Nanobody design against a Caryophanon DUF1934 protein

The binder covers a surface made mostly of beta strands, with a few adjoining loops, on a DUF1934 domain-containing protein from Caryophanon. Hydrophobic, polar and charged side chains all lie on this face. Every structure and binding effect described here is computed, and none has been measured.

Target sequence: MSNDLGASVNVRLVSTIDYTAGETERIEMWLDGQIVEKNNVKYLRYTEEHESRTITTTIKLAGQQSFIMRKGAVNMRLPLNITQRETGHYNSEAGSIPLWVDTHRLQYTYDNKSQFDVQYDLYVGGQQTGTYTLNLTFTEESS

Starting nanobody (VHH): QVQLVESGGGLVQPGRSLRLSCAASGYLGFGFWMAWYRQAPGKQRELVASIILGVITNYADSVKGRFTISRDNGKNTVYLQMNSLKPEDTAVYYCNVEPGAYWGQGTQVTVSS

Computed backbone of the complex, before any changes:
């Protein structure tokens, strides 16, 4: 049966990029999404729509190995692993762009405050582009 | 909601320069892809320049050495500096974030004497 009937959540998303050049970009957003569970692993899923184009983002909420995946009008997979470098990809009109990902912090806590927190370095063509931090804080919708 | 607003187009003489700007709002693309495309009348839209992760740039052969894409880190704005403009550069220029996903309305660039 479908896992698409997971719990609705409001998500506070804070994304920070510390570019190698030294400048910092910070974005804070509120998202409506769903928490789905498969084999005792939770995933956040949310959809963005723009002029009949959709992007579905899926984030595995786990503390050792995780991923950020975006599918639809954009195709991206960013594997996150605290113990080893991973290879991801971003598909563009110029082809598939391989990415190297070094994850420094990856935590999912579910007690009084459900949070997902990850920090990683991202590389293209052997060059680090920056350090990325993503923090998600979850609030279940009561009605 | 993603909104992209291009500006800086206009009519200029051959050999002159223009700087296009694209301000993005509501964009959550994790910093990967920003690009400029152009479309001349009766032609397909073509990639002019792209900037990946704020650092890695690529250019169409027809504009290499004349055009420069850049991003103002922290302002969510991408620029296209167009030097030594030619009549062949006449087109509507579109800002794109995330390939195939979000497009601006376009800004006209006309190079004519």

Residues are numbered sequentially along each chain, not by an antibody scheme. Each mutant is built on the running best and compared with it.

The first mutant, F30H+I52M+Y102F, changes all three binding loops. F30 in CDR1 touches target R70 and L134, I52 in CDR2 touches target I97, and Y102 in CDR3 touches target H50 and I55. The model suggests that these mutations leave affinity lower than before. No reliable binding pose emerges, so the new contacts are unknown and no single mutation can be blamed. The starting design stays.

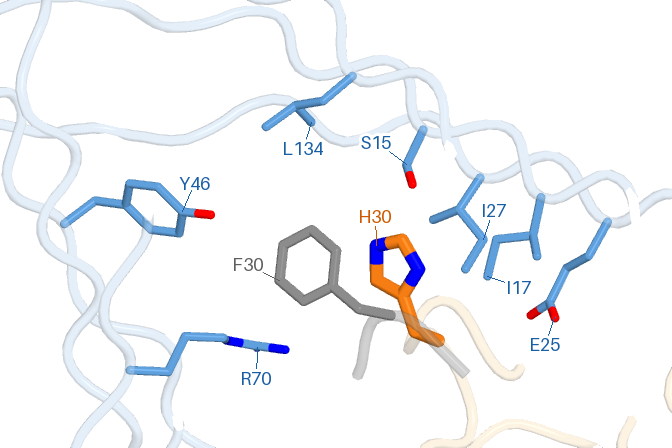
F30H near target residues including I17, I27, R70 and L134, with the old side chain gray, the new one orange and the target's residues blue. Each close-up shows one of several predicted models, with close polar atoms joined by dashes; a bond that most other predictions lack is treated as absent in the text.

I52F on its own enlarges the CDR2 residue that rests on target I97. If tested, it is expected to come out ahead of the running best. The phenylalanine keeps I97 and also reaches target Y90, L99 and V124, probably filling a hydrophobic patch that isoleucine only partly covers. I52F is carried forward.

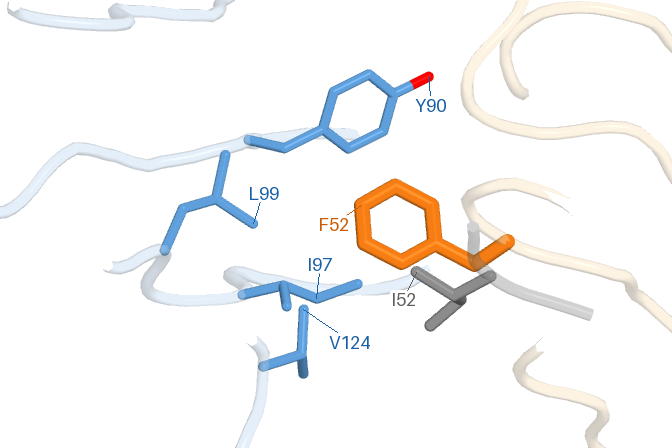
I52F with target Y90, I97, L99 and V124.

P99N replaces a CDR3 proline lying against target Y90, S92 and A94. In the model, it appears to improve binding. The asparagine hydrogen bonds to target R70, which proline's side chain cannot do, and this may explain the gain. P99N is kept.

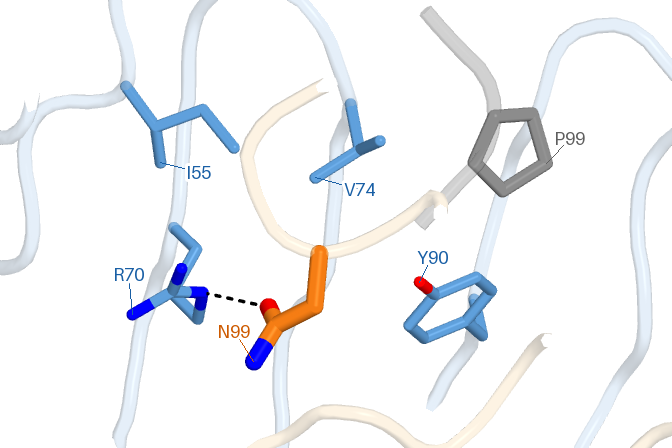
P99N with target I55, R70, V74 and Y90, the old binder overlaid on the new pose.

A101L lengthens a CDR3 side chain that touches target R53. The variant shows about the same predicted binding. Leucine spreads across target E48, E49, H50, R53, T54 and I55, while binder W33 loses target S92 and binder E98 loses target V74. Gains and losses may cancel, and the running best is unchanged.

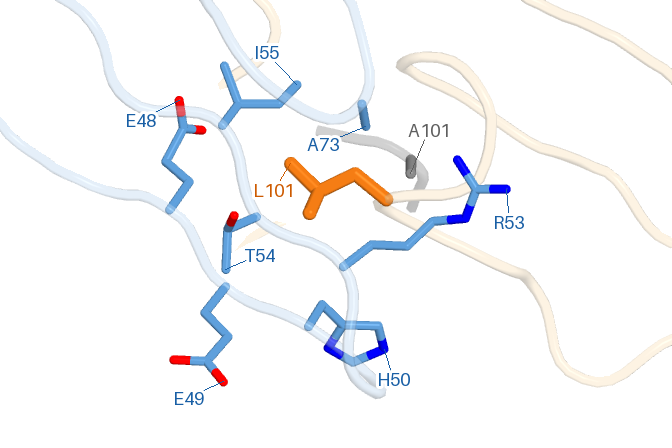
A101L with target E48, E49, H50, R53, T54 and I55.

W33L+A101L pairs that mutation with one in CDR1, where W33 contacts target Y90 and S92. Provided both are present, the binder's hold is predicted to tighten. L33 keeps Y90, and L101 covers much the same stretch as in the previous mutant. Since A101L alone is neutral, the gain points to W33L or to the pairing; a smaller hydrophobic residue may fit better beside Y90. Both are kept.

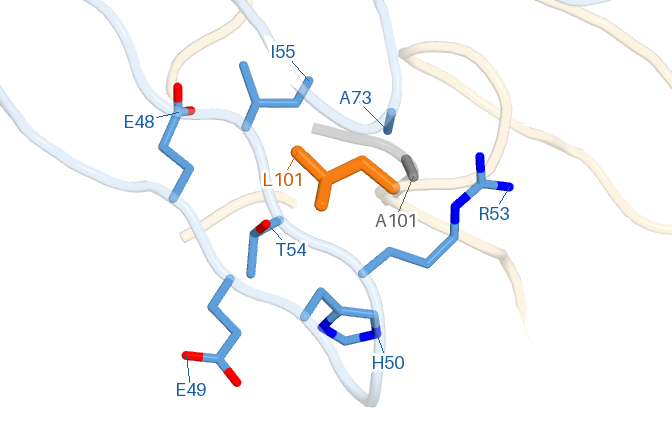
A101L in the double mutant, with target E48, E49, H50, R53, T54 and I55.

L28K changes a CDR1 leucine that by this stage has no steady contact with the target. Its computed effect is favorable for binding. The lysine lies against target M29 and the pose shifts, moving binder F30 off target I68 and R70 and onto S15, T16 and I17. No salt bridge appears for K28, so the benefit may come from this repositioning. L28K is carried forward.

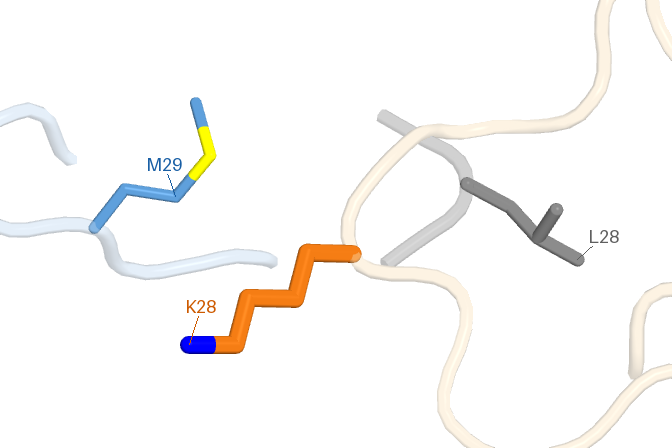
L28K with target M29, the old binder overlaid on the new pose.

N99G removes the CDR3 side chain of a residue that now hydrogen bonds to the backbone of target N91 and E93 and touches S92. The model suggests that this lowers affinity. Glycine only grazes target A73 and V74, and the pose shifts again, returning binder F30 to target R70 and L134. The lost hydrogen bonds may have been steadying the previous pose. N99 stays.

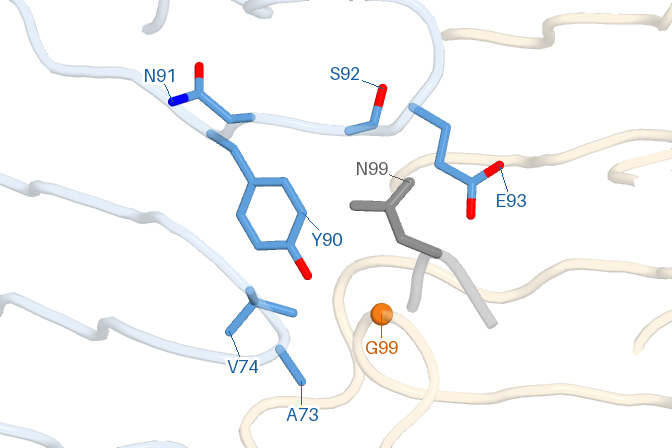
N99G with target A73, V74, N91, S92 and E93.

F30I+L53Q+N99G combines the same glycine with two other mutations. F30 in CDR1 spans target S15, T16, I17, E25 and I27, while L53 in CDR2 touches target T129. If tested, this mutant is expected to come out ahead of the running best. I30 sits on target I17 and I27, and Q53 keeps T129 while adding a hydrogen bond to target Y132. G99 makes only glancing contact, but binder framework R45 gains a salt bridge to target E93. Because N99G alone is unfavorable, its effect is presumably offset or altered by the other two, whose contributions cannot be separated. All three are kept.

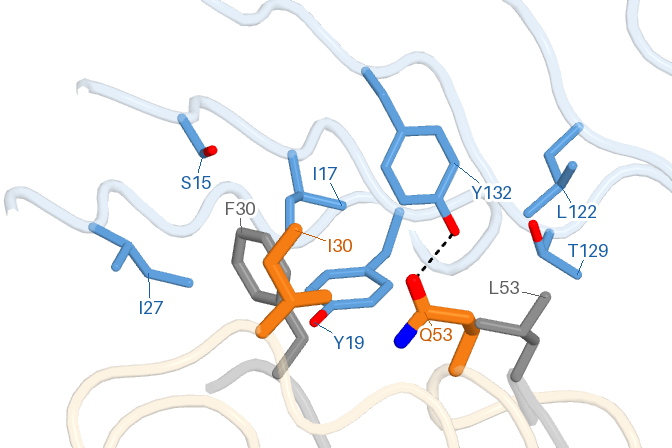
F30I and L53Q with target residues including I17, I27, T129 and Y132.

F52Y adds a hydroxyl to the CDR2 ring nestled among target Y90, I97, L99, L122, V124 and T129. In the model, it appears to impair binding. Tyrosine retains Y90, I97 and V124 but loses the others. The patch seems to welcome a ring but not a polar tip, which is costly to bury without a partner. F52 stays.

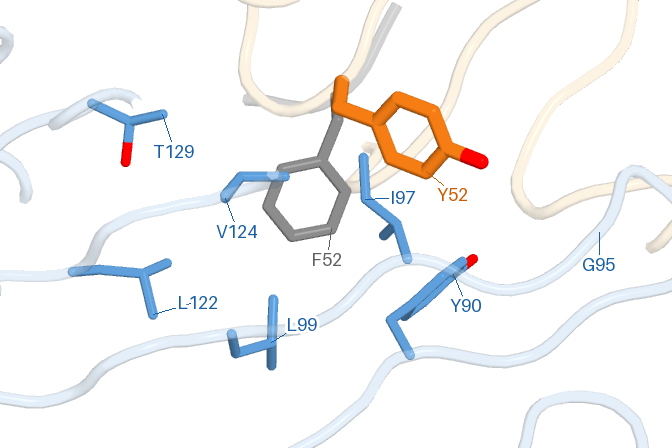
F52Y with target Y90, I97, L99, L122, V124 and T129.

G99E puts an acidic side chain where CDR3 brushes target A73, V74, Y90, S92 and E93. The variant shows much poorer predicted binding. Glutamate touches only V74, and the salt bridge from binder R45 to target E93 disappears. Since neutral asparagine is accommodated here in earlier designs, negative charge near E93 is a plausible cause. G99 stays.

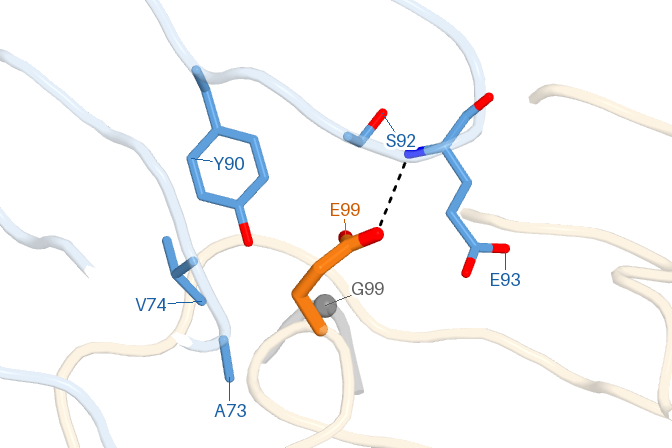
G99E with target A73, V74, Y90, S92 and E93.

Y102G strips away the CDR3 ring that leans on target H50. With this mutation present, the binder's hold is predicted to loosen. Glycine scarcely reaches H50, and binder Y37 loses its contacts with target E93 and A94. The ring probably helps brace the loop against the target. Y102 stays.

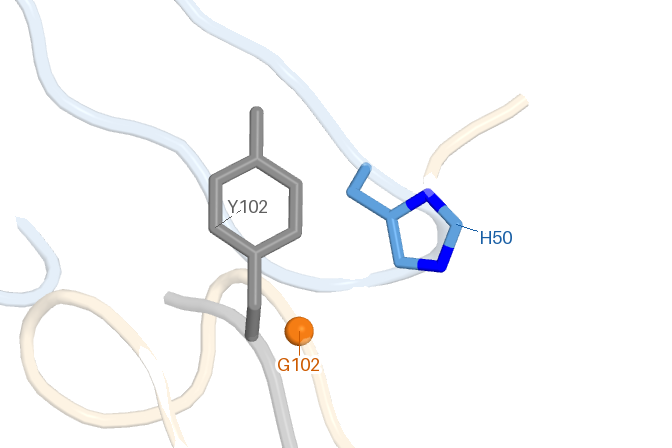
Y102G with target H50.

G31I adds a branched side chain at a CDR1 position with no steady target contact. Its computed effect is favorable for binding. Isoleucine makes no steady contact either, so direct packing does not explain the result. Nearby, binder Y27 gains a hydrogen bond to target E48, and binder K28 regains target M29. Replacing a flexible glycine may settle the loop's shape. G31I is carried forward.

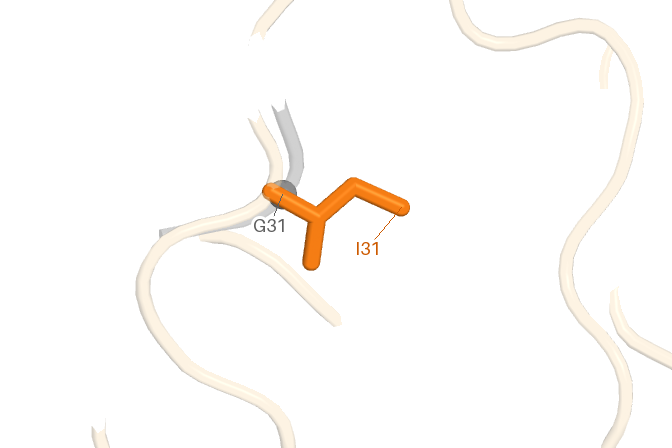
G31I, with no target residue close enough to be drawn.

F32M replaces the CDR1 ring that contacts target M76, Y90 and L122. The model suggests that this leaves affinity lower than before. Methionine holds only Y90, so a slender, flexible chain seems unable to fill the space as a flat ring does. F32 stays.

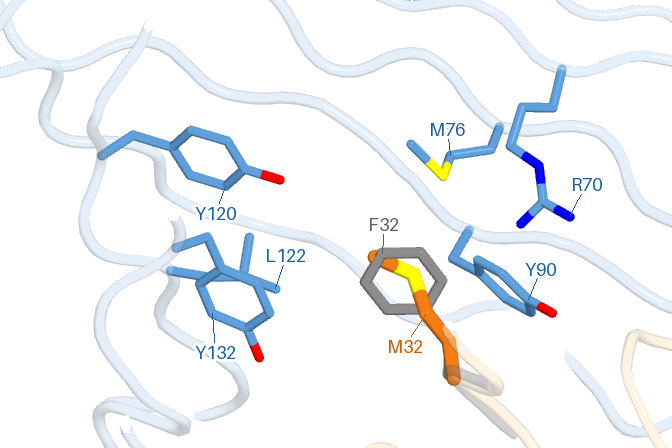
F32M with target residues including M76, Y90 and L122.

L33R brings a positive charge to the CDR1 position beside target Y90. If tested, it is expected to come out far behind the running best. Arginine keeps Y90 and even forms a salt bridge with target E93, but binder Y27 loses target E48 and binder I30 loses target S15. The bridge probably cannot repay the cost of fitting a long, charged residue here and disturbing CDR1. L33 stays.

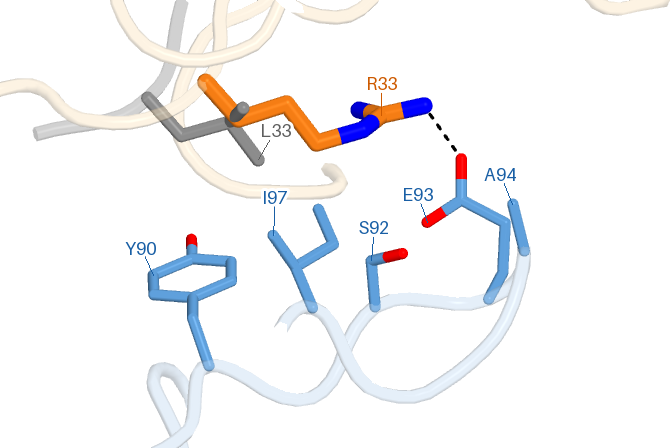
L33R with target Y90, S92, E93, A94 and I97.

V55S makes a CDR2 residue smaller and polar where it meets target V124, Q127 and T129. In the model, it appears to impair binding. Serine loses V124 and only skims target Q127, Q128 and T129, suggesting that valine's nonpolar bulk is useful at this edge. V55 stays.

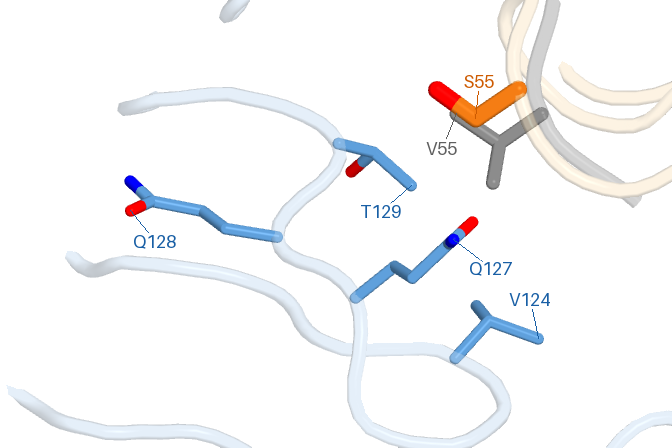
V55S with target V124, Q127, Q128 and T129.

The best design overall carries L28K+F30I+G31I+W33L+I52F+L53Q+P99G+A101L. It is predicted to bind far better than the starting nanobody, and its interface is modelled with confidence.

Final sequence: QVQLVESGGGLVQPGRSLRLSCAASGYKGIIFLMAWYRQAPGKQRELVASIFQGVITNYADSVKGRFTISRDNGKNTVYLQMNSLKPEDTAVYYCNVEGGLYWGQGTQVTVSS

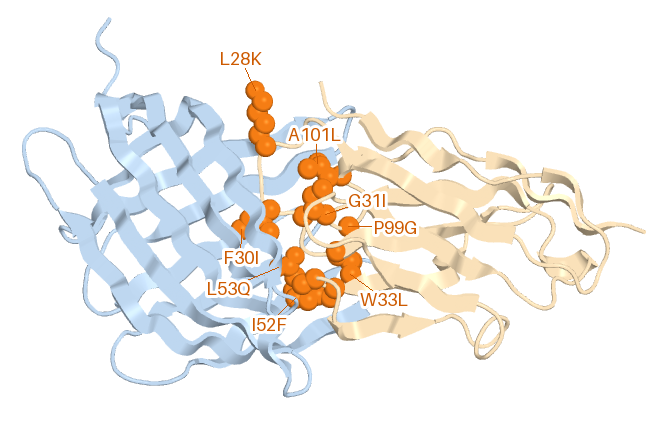
The final complex, with the target pale blue, the binder pale orange and side chains that differ from the start shown as orange spheres.

The predictions favor a binder that covers the target's hydrophobic patch of M76, Y90, I97, L99, L122 and V124. That means phenylalanines at binder positions 32 and 52, flanked by leucine at 33 and valine at 55. Beyond the patch, they favor a ring at binder 102 against target H50, and in CDR1 a lysine at 28 and an isoleucine at 31, both perhaps acting through loop placement. Binder I30, Q53 and G99 are supported only as a set, and L101 is neutral alone. The modelled interface also pairs binder E98 with target R70 and binder R45 with target E93, though neither binder residue is tested by mutation.

The predictions argue most strongly against arginine at binder 33 and glutamate at 99. They also disfavor a hydroxyl on the ring at 52, and smaller or slimmer side chains at 32, 55 and 102. On this surface, a snug nonpolar fit appears to be a better guide than an extra salt bridge or a longer list of contacts.